Editing a nanobody against an Ilumatobacter PRC-barrel domain-containing protein

The target, a PRC-barrel domain-containing protein from Ilumatobacter: MSEHLPHSTSYRGHDVVDPTHRLIGTISDVVFDDHGDPQWAVVDLGLLRSSHYLPVASGYMTESGEFVVPFDKKVVKSAPKVERNHVVDATVSRELERHYELT

The starting nanobody, numbered sequentially along its chain: QVQLQESGGGLVQPGGSLRLSCTASESNPRFKGNGWYRQISGKERELVARILILSGSIDYSDSVKGRFTITRDNTKNTVYLQMNSLKRGDTAVYYCNAWIYVSGRFREIWGQGTQVTVSS

Predicted complex (target, then binder):
């Protein structure tokens, strides 16, 4: 049981909601760490030019397929932005970790 | 492990006030959100009030807006619910919860609850 952790396909297409179930956005992609585990979710907020990232460890998937996180849309919208074709390098990861207070 | 302890429940007349407190067992836990929920007898647990700490957003259920106020004292690891203008329909067990960052993951934890009874 513990070896069958969520996979990337468990995230794509699912809505991200705050704890009152208000929509934040939809997961369009997942960024993996060096161990192949999901690290960042790429979230589409309906904005045209920027990818918005949130930490996969930030919440949980409900049975109805909503990904619940303990922050709201304005936190995700104000996160460090990355051009659509950029990778999440160590510098960007540190900025994201600082933004979400993960360290 | 972080544990939540509620206090301040009791018996009060309609129109009265109570202040609930919820204190974390550890100093400086990484809270990301706090909330108060209630369970009215025979009903499912429902949101009363919630704070999301990163944004400062506060939410109230419609049934308590204008009467209840959630606040947080970071220096005491305590969240409060000030309940004014209490009605008999507010009778319930009140639970505090928190979203905390533990072992690389956010998770939701709950207190054991405190009874609030509004009766003449």
């Amino acid at each position: 049981m513990s070896e069958h952790l969520p996979h990337s396909t468990s995230y794509r297409g699912h809505d991200v909601v705050d704890p009152t179930h208000r929509l934040i956005g939809t997961i369009s992609d997942v960024v993996f760490d060096d161990h192949g585990d999901p690290q960042w979710a790429v979230v589409d907020l309906g904005l045209l030019r920027s990818s918005h990232y949130l930490p996969v460890a930030s919440g949980y998937m409900t049975e109805s397929g909503e990904f619940v996180v303990p922050f709201d849309k304005k936190v995700v919208k104000s996160a460090p932005k990355v051009e659509r074709n950029h990778v999440v390098d160590a510098t960007v990861s540190r900025e994201l970790e600082r933004h979400y207070e993960l360290t | 492990q972080v544990q939540l302890q509620e206090s301040g429940g009791g018996l009060v007349q309609p129109g009265g006030s109570l202040r609930l407190s919820c204190t974390a067992s550890e100093s400086n836990p990484r809270f990301k959100g706090n909330g108060w929920y209630r369970q009215i007898s025979g009903k499912e647990r429902e949101l009363v009030a919630r704070i999301l700490i990163l944004s400062g957003s506060i939410d109230y259920s419609d049934s308590v807006k204008g009467r209840f106020t959630i606040t947080r004292d970071n220096t005491k690891n305590t969240v409060y619910l000030q309940m004014n203008s209490l009605k008999r329909g507010d009778t319930a067990v009140y639970y505090c919860n928190a979203w905390i960052y533990v072992s690389g993951r956010f998770r939701e934890i709950w207190g054991q609850g405190t009874q609030v009874t509004v009766s003449s």

Every structure and outcome here is a computer prediction, and no binding has been measured.

1. In the binder's CDR2, S55 hydrogen-bonds to target D72 and rests against target K74, while S57 only grazes D72. What does S55R/S57L do? The pair is computed to be strongly unfavorable, so the starting design remains the baseline. The variant cannot be placed reliably on the target. Small polar side chains may suit this spot better than bulky ones, though either edit could be responsible.

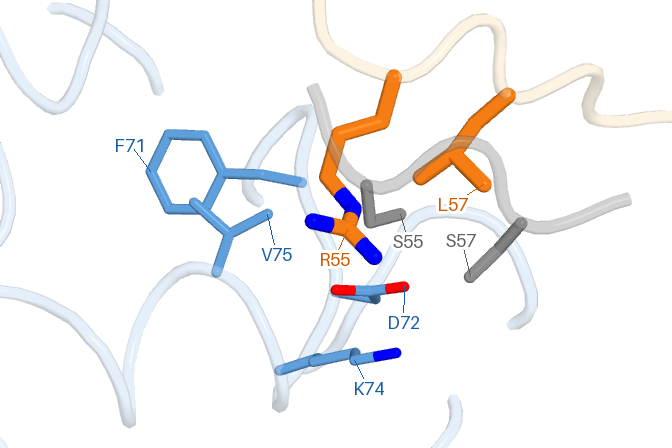
S55R/S57L near target F71, D72, K74 and V75, with old side chains in gray, new ones in orange and target residues in blue. Here and below, any dashes link polar atoms that lie close in one sampled model; the text counts only contacts that most of the models share.

2. Binder L52 lies against target P19, F71 and D72, and its CDR2 neighbor L54 against target F71, V75, Y100 and E101. How does L52M/L54F fare? It is computed to be highly unfavorable and is dropped. No dependable binding mode emerges. Both new residues are still hydrophobic, which suggests that shape matters as well as greasiness at one or both positions.

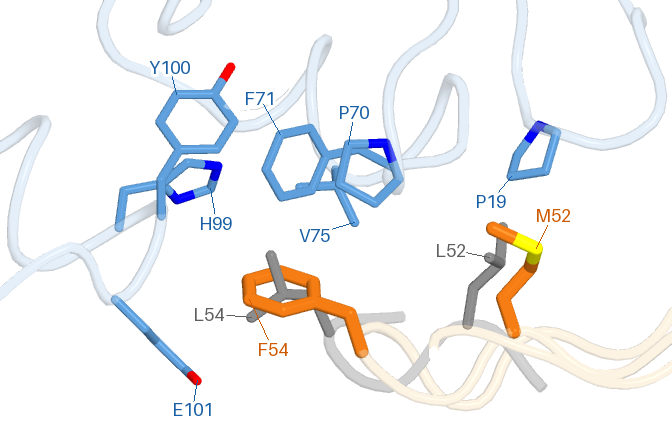
L52M/L54F beside target P19, P70, F71, V75 and Y100.

3. In CDR1, binder R30 hydrogen-bonds to the backbone of target L102 and T103. In CDR2, D59 touches target T20 and forms a salt bridge with target R22. What follows from R30K/D59Y? The result is computed to be unfavorable, and the baseline stands. K30 keeps only the bond to T103, Y59 leans on T20 and R22 without pairing charges, and binder L52 gains contact with target P70. The lost salt bridge is a plausible cost, but this round does not isolate it.

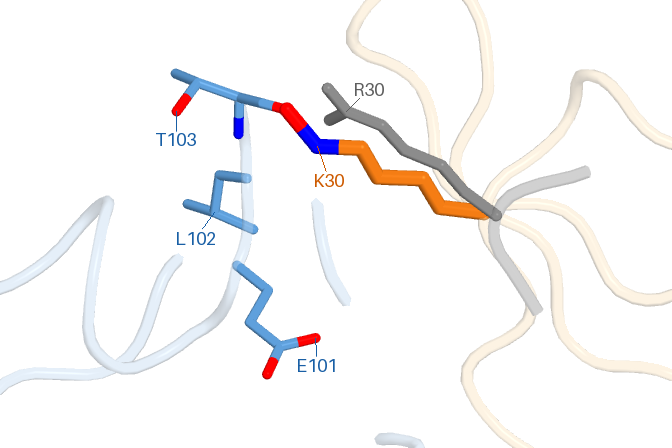
R30K with target E101, L102 and T103.

4. Binder K32 touches target P70 and holds target E101 by a salt bridge and a backbone hydrogen bond. Binder L54 sits by target F71, V75 and Y100. In CDR3, W99 covers target Y60, V68 and P70, and E108 has no lasting contact. What about K32L/L54R/W99L/E108I? This set is computed to be strongly unfavorable and is discarded. Its placement is uncertain. Putting a charge among hydrophobic residues, shrinking the tryptophan and removing the salt bridge could each contribute.

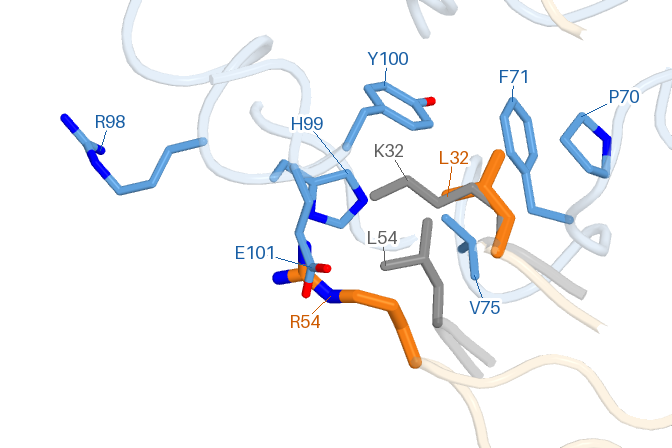
L54R and K32L laid onto the baseline's pose, near target P70, F71, V75, Y100 and E101.

5. Binder R30 bonds to the backbone of target L102 and T103, while G33, also in CDR1, makes no consistent contact. How does R30K/G33V compare? It is computed to be favorable and becomes the baseline. K30 again keeps the T103 bond, and V33 now meets target P70. Binder D59 gains a hydrogen bond to target T20, and binder F106 loses its backbone bond to target A57. Since R30K also appears in round 3, valine filling space beside the proline ring is the likelier source of the gain, though it is not tested alone.

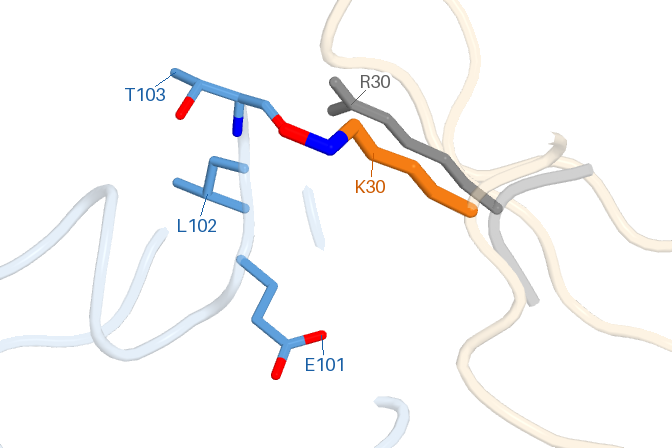
R30K beside target E101, L102 and T103.

6. Binder K30 bonds to target T103, R50 in CDR2 bonds to target P19 and T20, L52 contacts target P19, F71 and D72, and Y101 in CDR3 touches target A57 and L102. What comes of K30H/R50W/L52R/Y101F? Together the edits are computed to be very unfavorable, and none is kept. No trustworthy complex is predicted. Tryptophan may be unable to replace the hydrogen bonds of R50, and arginine may fit the leucine's site poorly.

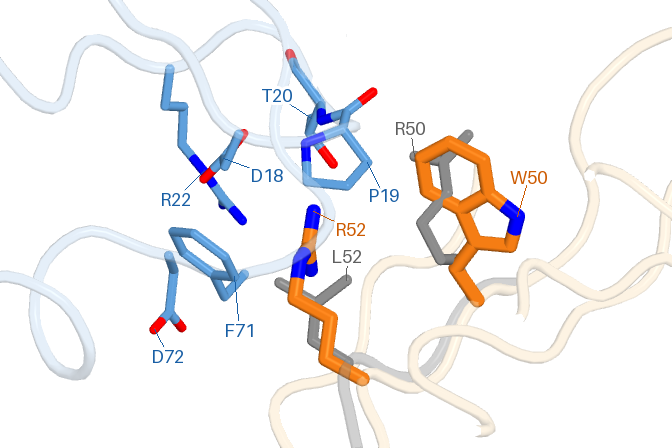
L52R and R50W laid onto the baseline's pose, by target P19, T20, R22, F71 and D72.

7. The ring of binder Y101 rests on target A57 and L102. What happens with Y101R alone? This edit is computed to be strongly unfavorable, leaving the baseline as it is. The binder has no well-defined position on the target. In this design, a flexible, charged side chain seems a poor substitute for a ring lying against nonpolar residues.

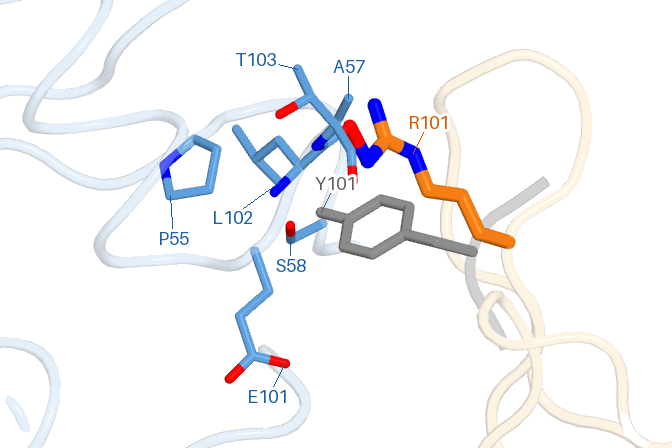
Binder Y101R near target A57, S58, E101 and L102.

8. Binder K32 now touches target P70 and hydrogen-bonds to the backbone of target Y100 and E101. Does K32Y help or hurt? It is computed to be strongly favorable and is carried forward. Y32 preserves those interactions and also reaches target F71. Binder K30 gains a salt bridge with target E101, binder W99 trades target P19 for V69, and binder L52 loses target F71. Tyrosine probably suits the site because it offers a ring to proline and phenylalanine while still donating a hydrogen bond.

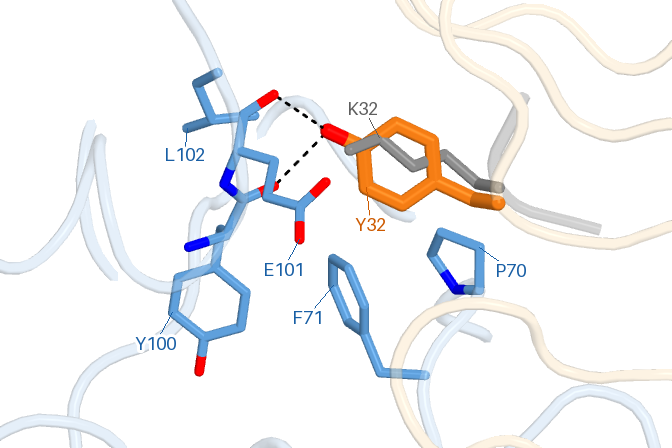
K32Y among target P70, F71, Y100, E101 and L102.

9. Binder F31 lies in CDR1 with no persistent target contact. What is the effect of F31I? The swap is computed to be unfavorable, so F31 stays. I31 does not engage the target either, and the contacts do not explain the result. Perhaps the ring supports the loop's shape.

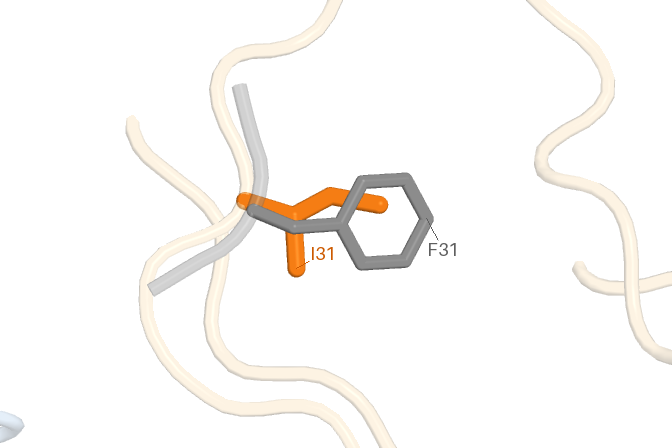
F31I, with no target residue near enough to be drawn.

10. Binder V33 sits against target P70. How does V33L, adding a single carbon, turn out? It is computed to be highly unfavorable, and valine is retained. L33 meets target P19 instead of P70. Although binder R50 gains packing against target T20, binder K30 loses its salt bridge to target E101 and binder Y32 loses target F71. The longer side chain appears to disturb the seating of CDR1.

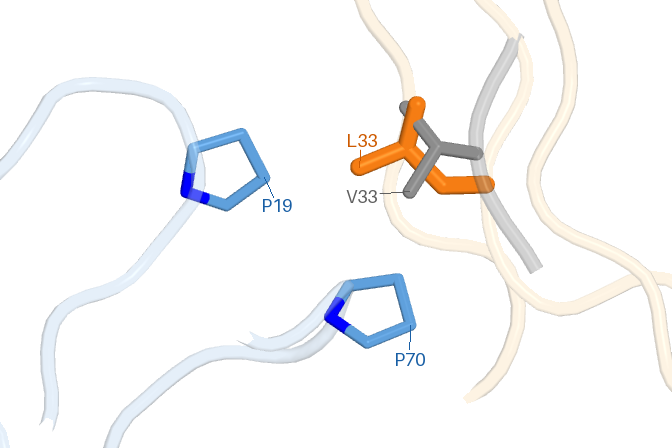
V33L with target P19 and P70.

11. Binder S57 now hydrogen-bonds to target D72, and F106 in CDR3 lies across target A57, S58, P70 and L102. What does S57F/F106D bring? The combination is computed to be strongly unfavorable and is set aside. No reliable arrangement is found. Phenylalanine cannot make the serine's side-chain bond, and aspartate puts a charge on a largely nonpolar patch, so either may be at fault.

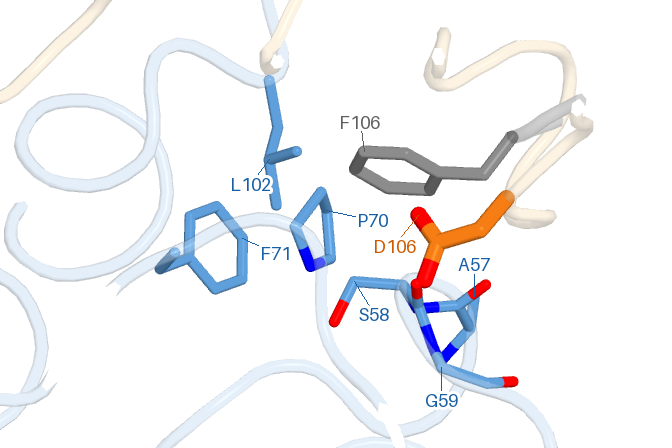
F106D laid onto the baseline's pose, near target A57, S58, P70 and L102.

12. Binder R50 touches target P19 and bonds to target T20, while binder F106 spans target A57, S58, P70 and L102. What if both shrink, in R50T/F106S? The outcome is computed to be very unfavorable, and the baseline holds. T50 only brushes T20, and S106 hydrogen-bonds to the backbone of A57 and S58. The binder shifts: its I53 takes over target P70 and F71 from Y32, which also loses its bond to target Y100. The new contacts apparently do not make up for those lost.

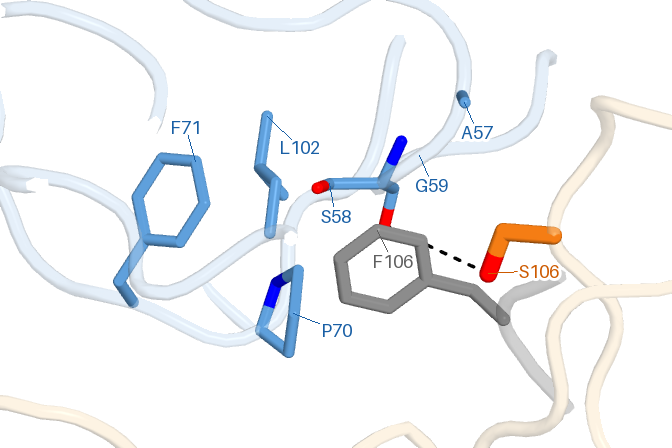
F106S beside target A57, S58, G59, P70 and L102.

13. Binder Y32 engages target P70, F71, Y100 and E101, and binder S57 bonds to target D72. Binder Y101 touches and bonds to target L102, and binder F106 covers target A57, S58, P70 and L102. How does Y32W/S57G/Y101V/F106P do? It is computed to be strongly unfavorable and is not adopted. The predicted complex is too uncertain to read. Lost hydroxyl groups, or the effects of glycine and proline on loop shape, might account for this.

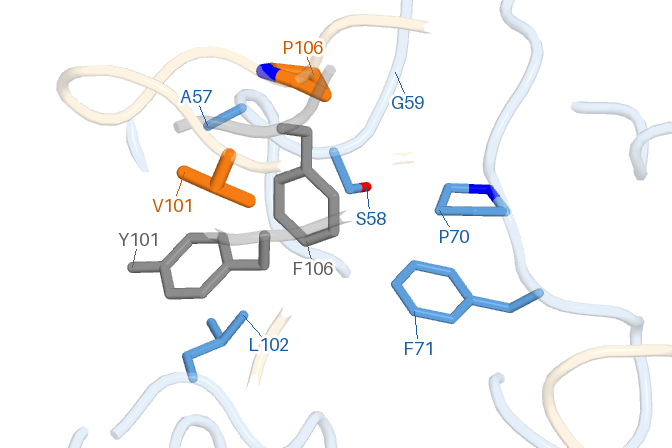
F106P and Y101V laid onto the baseline's pose, by target A57, S58, P70 and L102.

14. With binder F106 still against target A57, S58, P70 and L102, what does F106I change? The edit is computed to be roughly neutral, and the baseline keeps F106. I106 touches target S58, G59 and P70, and its backbone bonds to that of A57, but L102 is out of contact. A branched hydrophobic side chain therefore seems able to stand in for the ring.

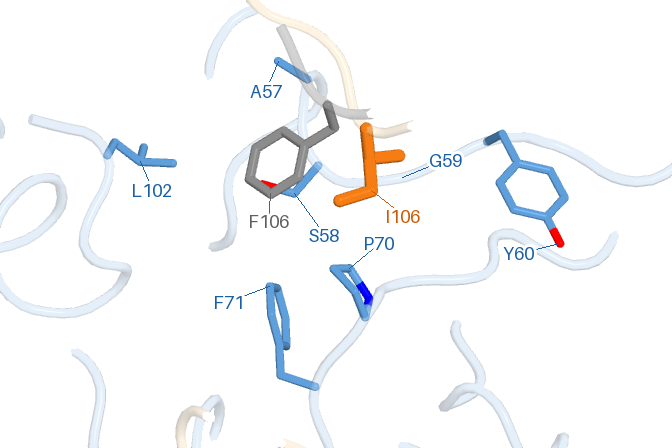
F106I with target A57, S58, G59, P70 and L102.

15. Binder S55 hydrogen-bonds to target D72. Where does S55Y lead? This round is computed to be highly unfavorable, so serine remains. Y55 lies against target V75 and bonds to target S78, giving up D72. Tyrosine carries its hydroxyl much farther from the backbone, and the short link to the aspartate may be worth more than these new contacts.

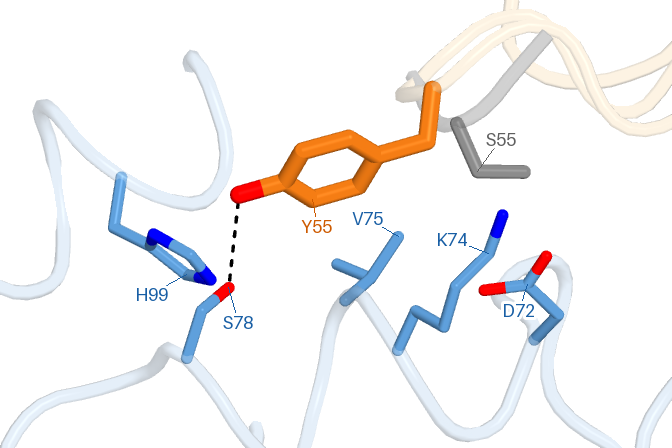
S55Y near target D72, K74, V75 and S78.

16. Binder Y101 touches target L102 and bonds to its backbone, whereas binder I53 in CDR2 and V102 and E108 in CDR3 have no stable contacts. What results from I53T/Y101R/V102Y/E108I? The set is computed to be favorable and becomes the baseline. R101 keeps the tyrosine's interactions, I108 skims target Y60, and binder T53 and Y102 stay uninvolved. Binder L52 regains target F71, and binder W99 regains target P19. The contacts single out no edit as the cause. Given round 7, arginine's acceptability probably depends on context, either the accompanying edits or the Y32 acquired since.

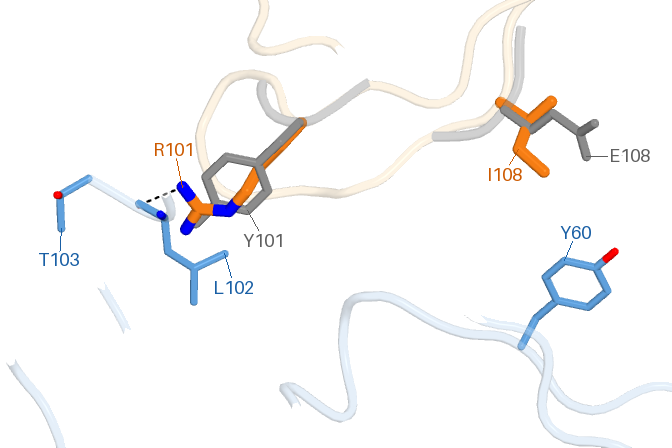
Y101R and E108I with target Y60, L102 and T103.

17. Binder L54 nestles among target F71, V75, Y100 and E101, and binder F106 now touches target A57, S58 and L102. How does L54W/F106Q compare? It is computed to be strongly unfavorable, and neither edit is kept. The variant finds no convincing placement. As in round 2, a large ring may overfill the site at position 54, though polar glutamine at 106 could also be costly.

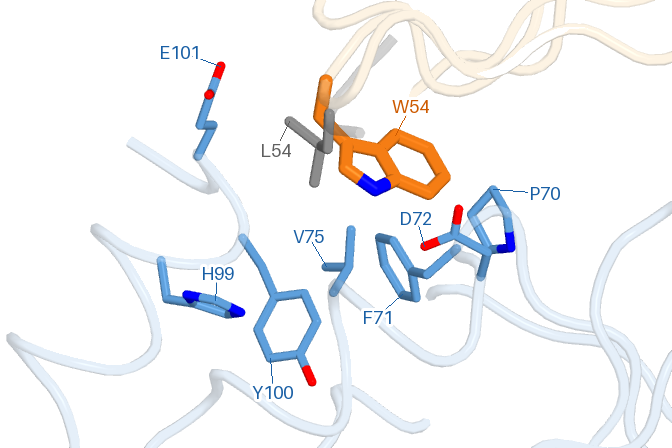
L54W laid onto the baseline's pose, among target F71, V75, Y100 and E101.

18. Binder S55 bonds to target D72, and binder D59 bonds to target T20 and pairs with target R22. What does S55Y/D59Y do? The pair is computed to be unfavorable, leaving the baseline unchanged. Y55 leans on target K74 and V75, and Y59 makes no lasting contact. In line with rounds 3 and 15, added bulk seems not to repay the loss of short polar links.

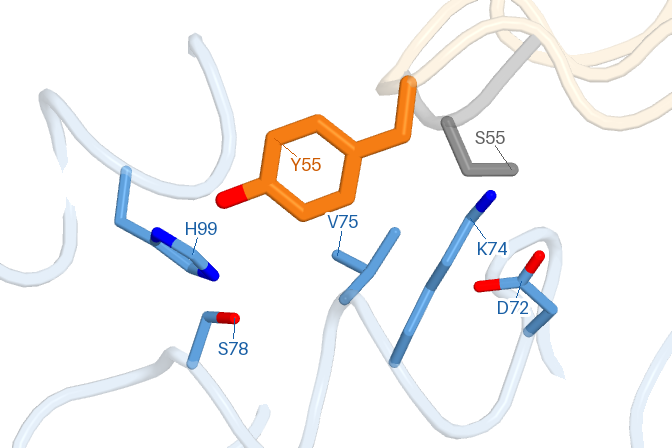
S55Y beside target D72, K74, V75 and S78.

The best design is the baseline from round 16. It carries R30K/K32Y/G33V/I53T/Y101R/V102Y/E108I, has a confidently predicted interface, and is computed to be far more favorable than the start.

Its sequence: QVQLQESGGGLVQPGGSLRLSCTASESNPKFYVNGWYRQISGKERELVARILTLSGSIDYSDSVKGRFTITRDNTKNTVYLQMNSLKRGDTAVYYCNAWIRYSGRFRIIWGQGTQVTVSS

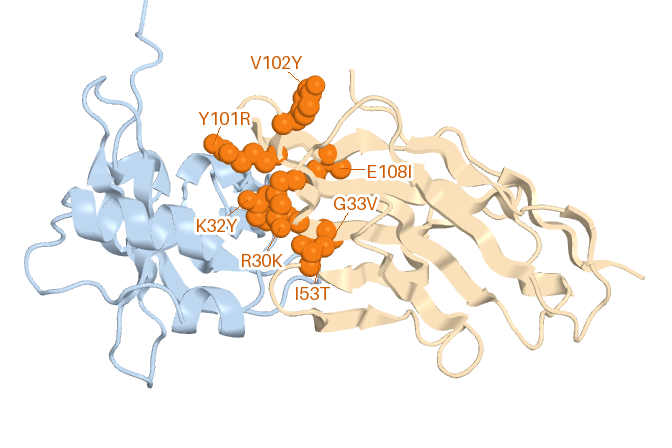
The final complex, with the target in pale blue, the binder in pale orange and side chains that differ from the start as orange spheres.

The predictions favor a binder that covers the target's nonpolar surface around P19, P70 and F71 with closely fitted side chains. The clearest gain is tyrosine at binder position 32, which combines ring packing with hydrogen bonds to the target backbone. Beside it, valine is much preferred to leucine at 33. Binder L52, L54 and W99 complete this hydrophobic center, although they are only ever replaced in combination with other edits. Position 106 accepts phenylalanine or isoleucine.

Around that center, the favored designs keep polar partners: binder S55 and S57 for target D72, binder R50 for target P19 and T20, binder D59 for target T20 and R22, and binder K30 for target E101. Binder position 101 reaches target L102 with tyrosine or, in a suitable context, arginine. The predictions argue against enlarging binder V33 or S55 and against swapping F31 for isoleucine, despite its lack of contacts. Less directly, they warn against tyrosine at 59, large rings at 54, and charges at 52, 54 or 106.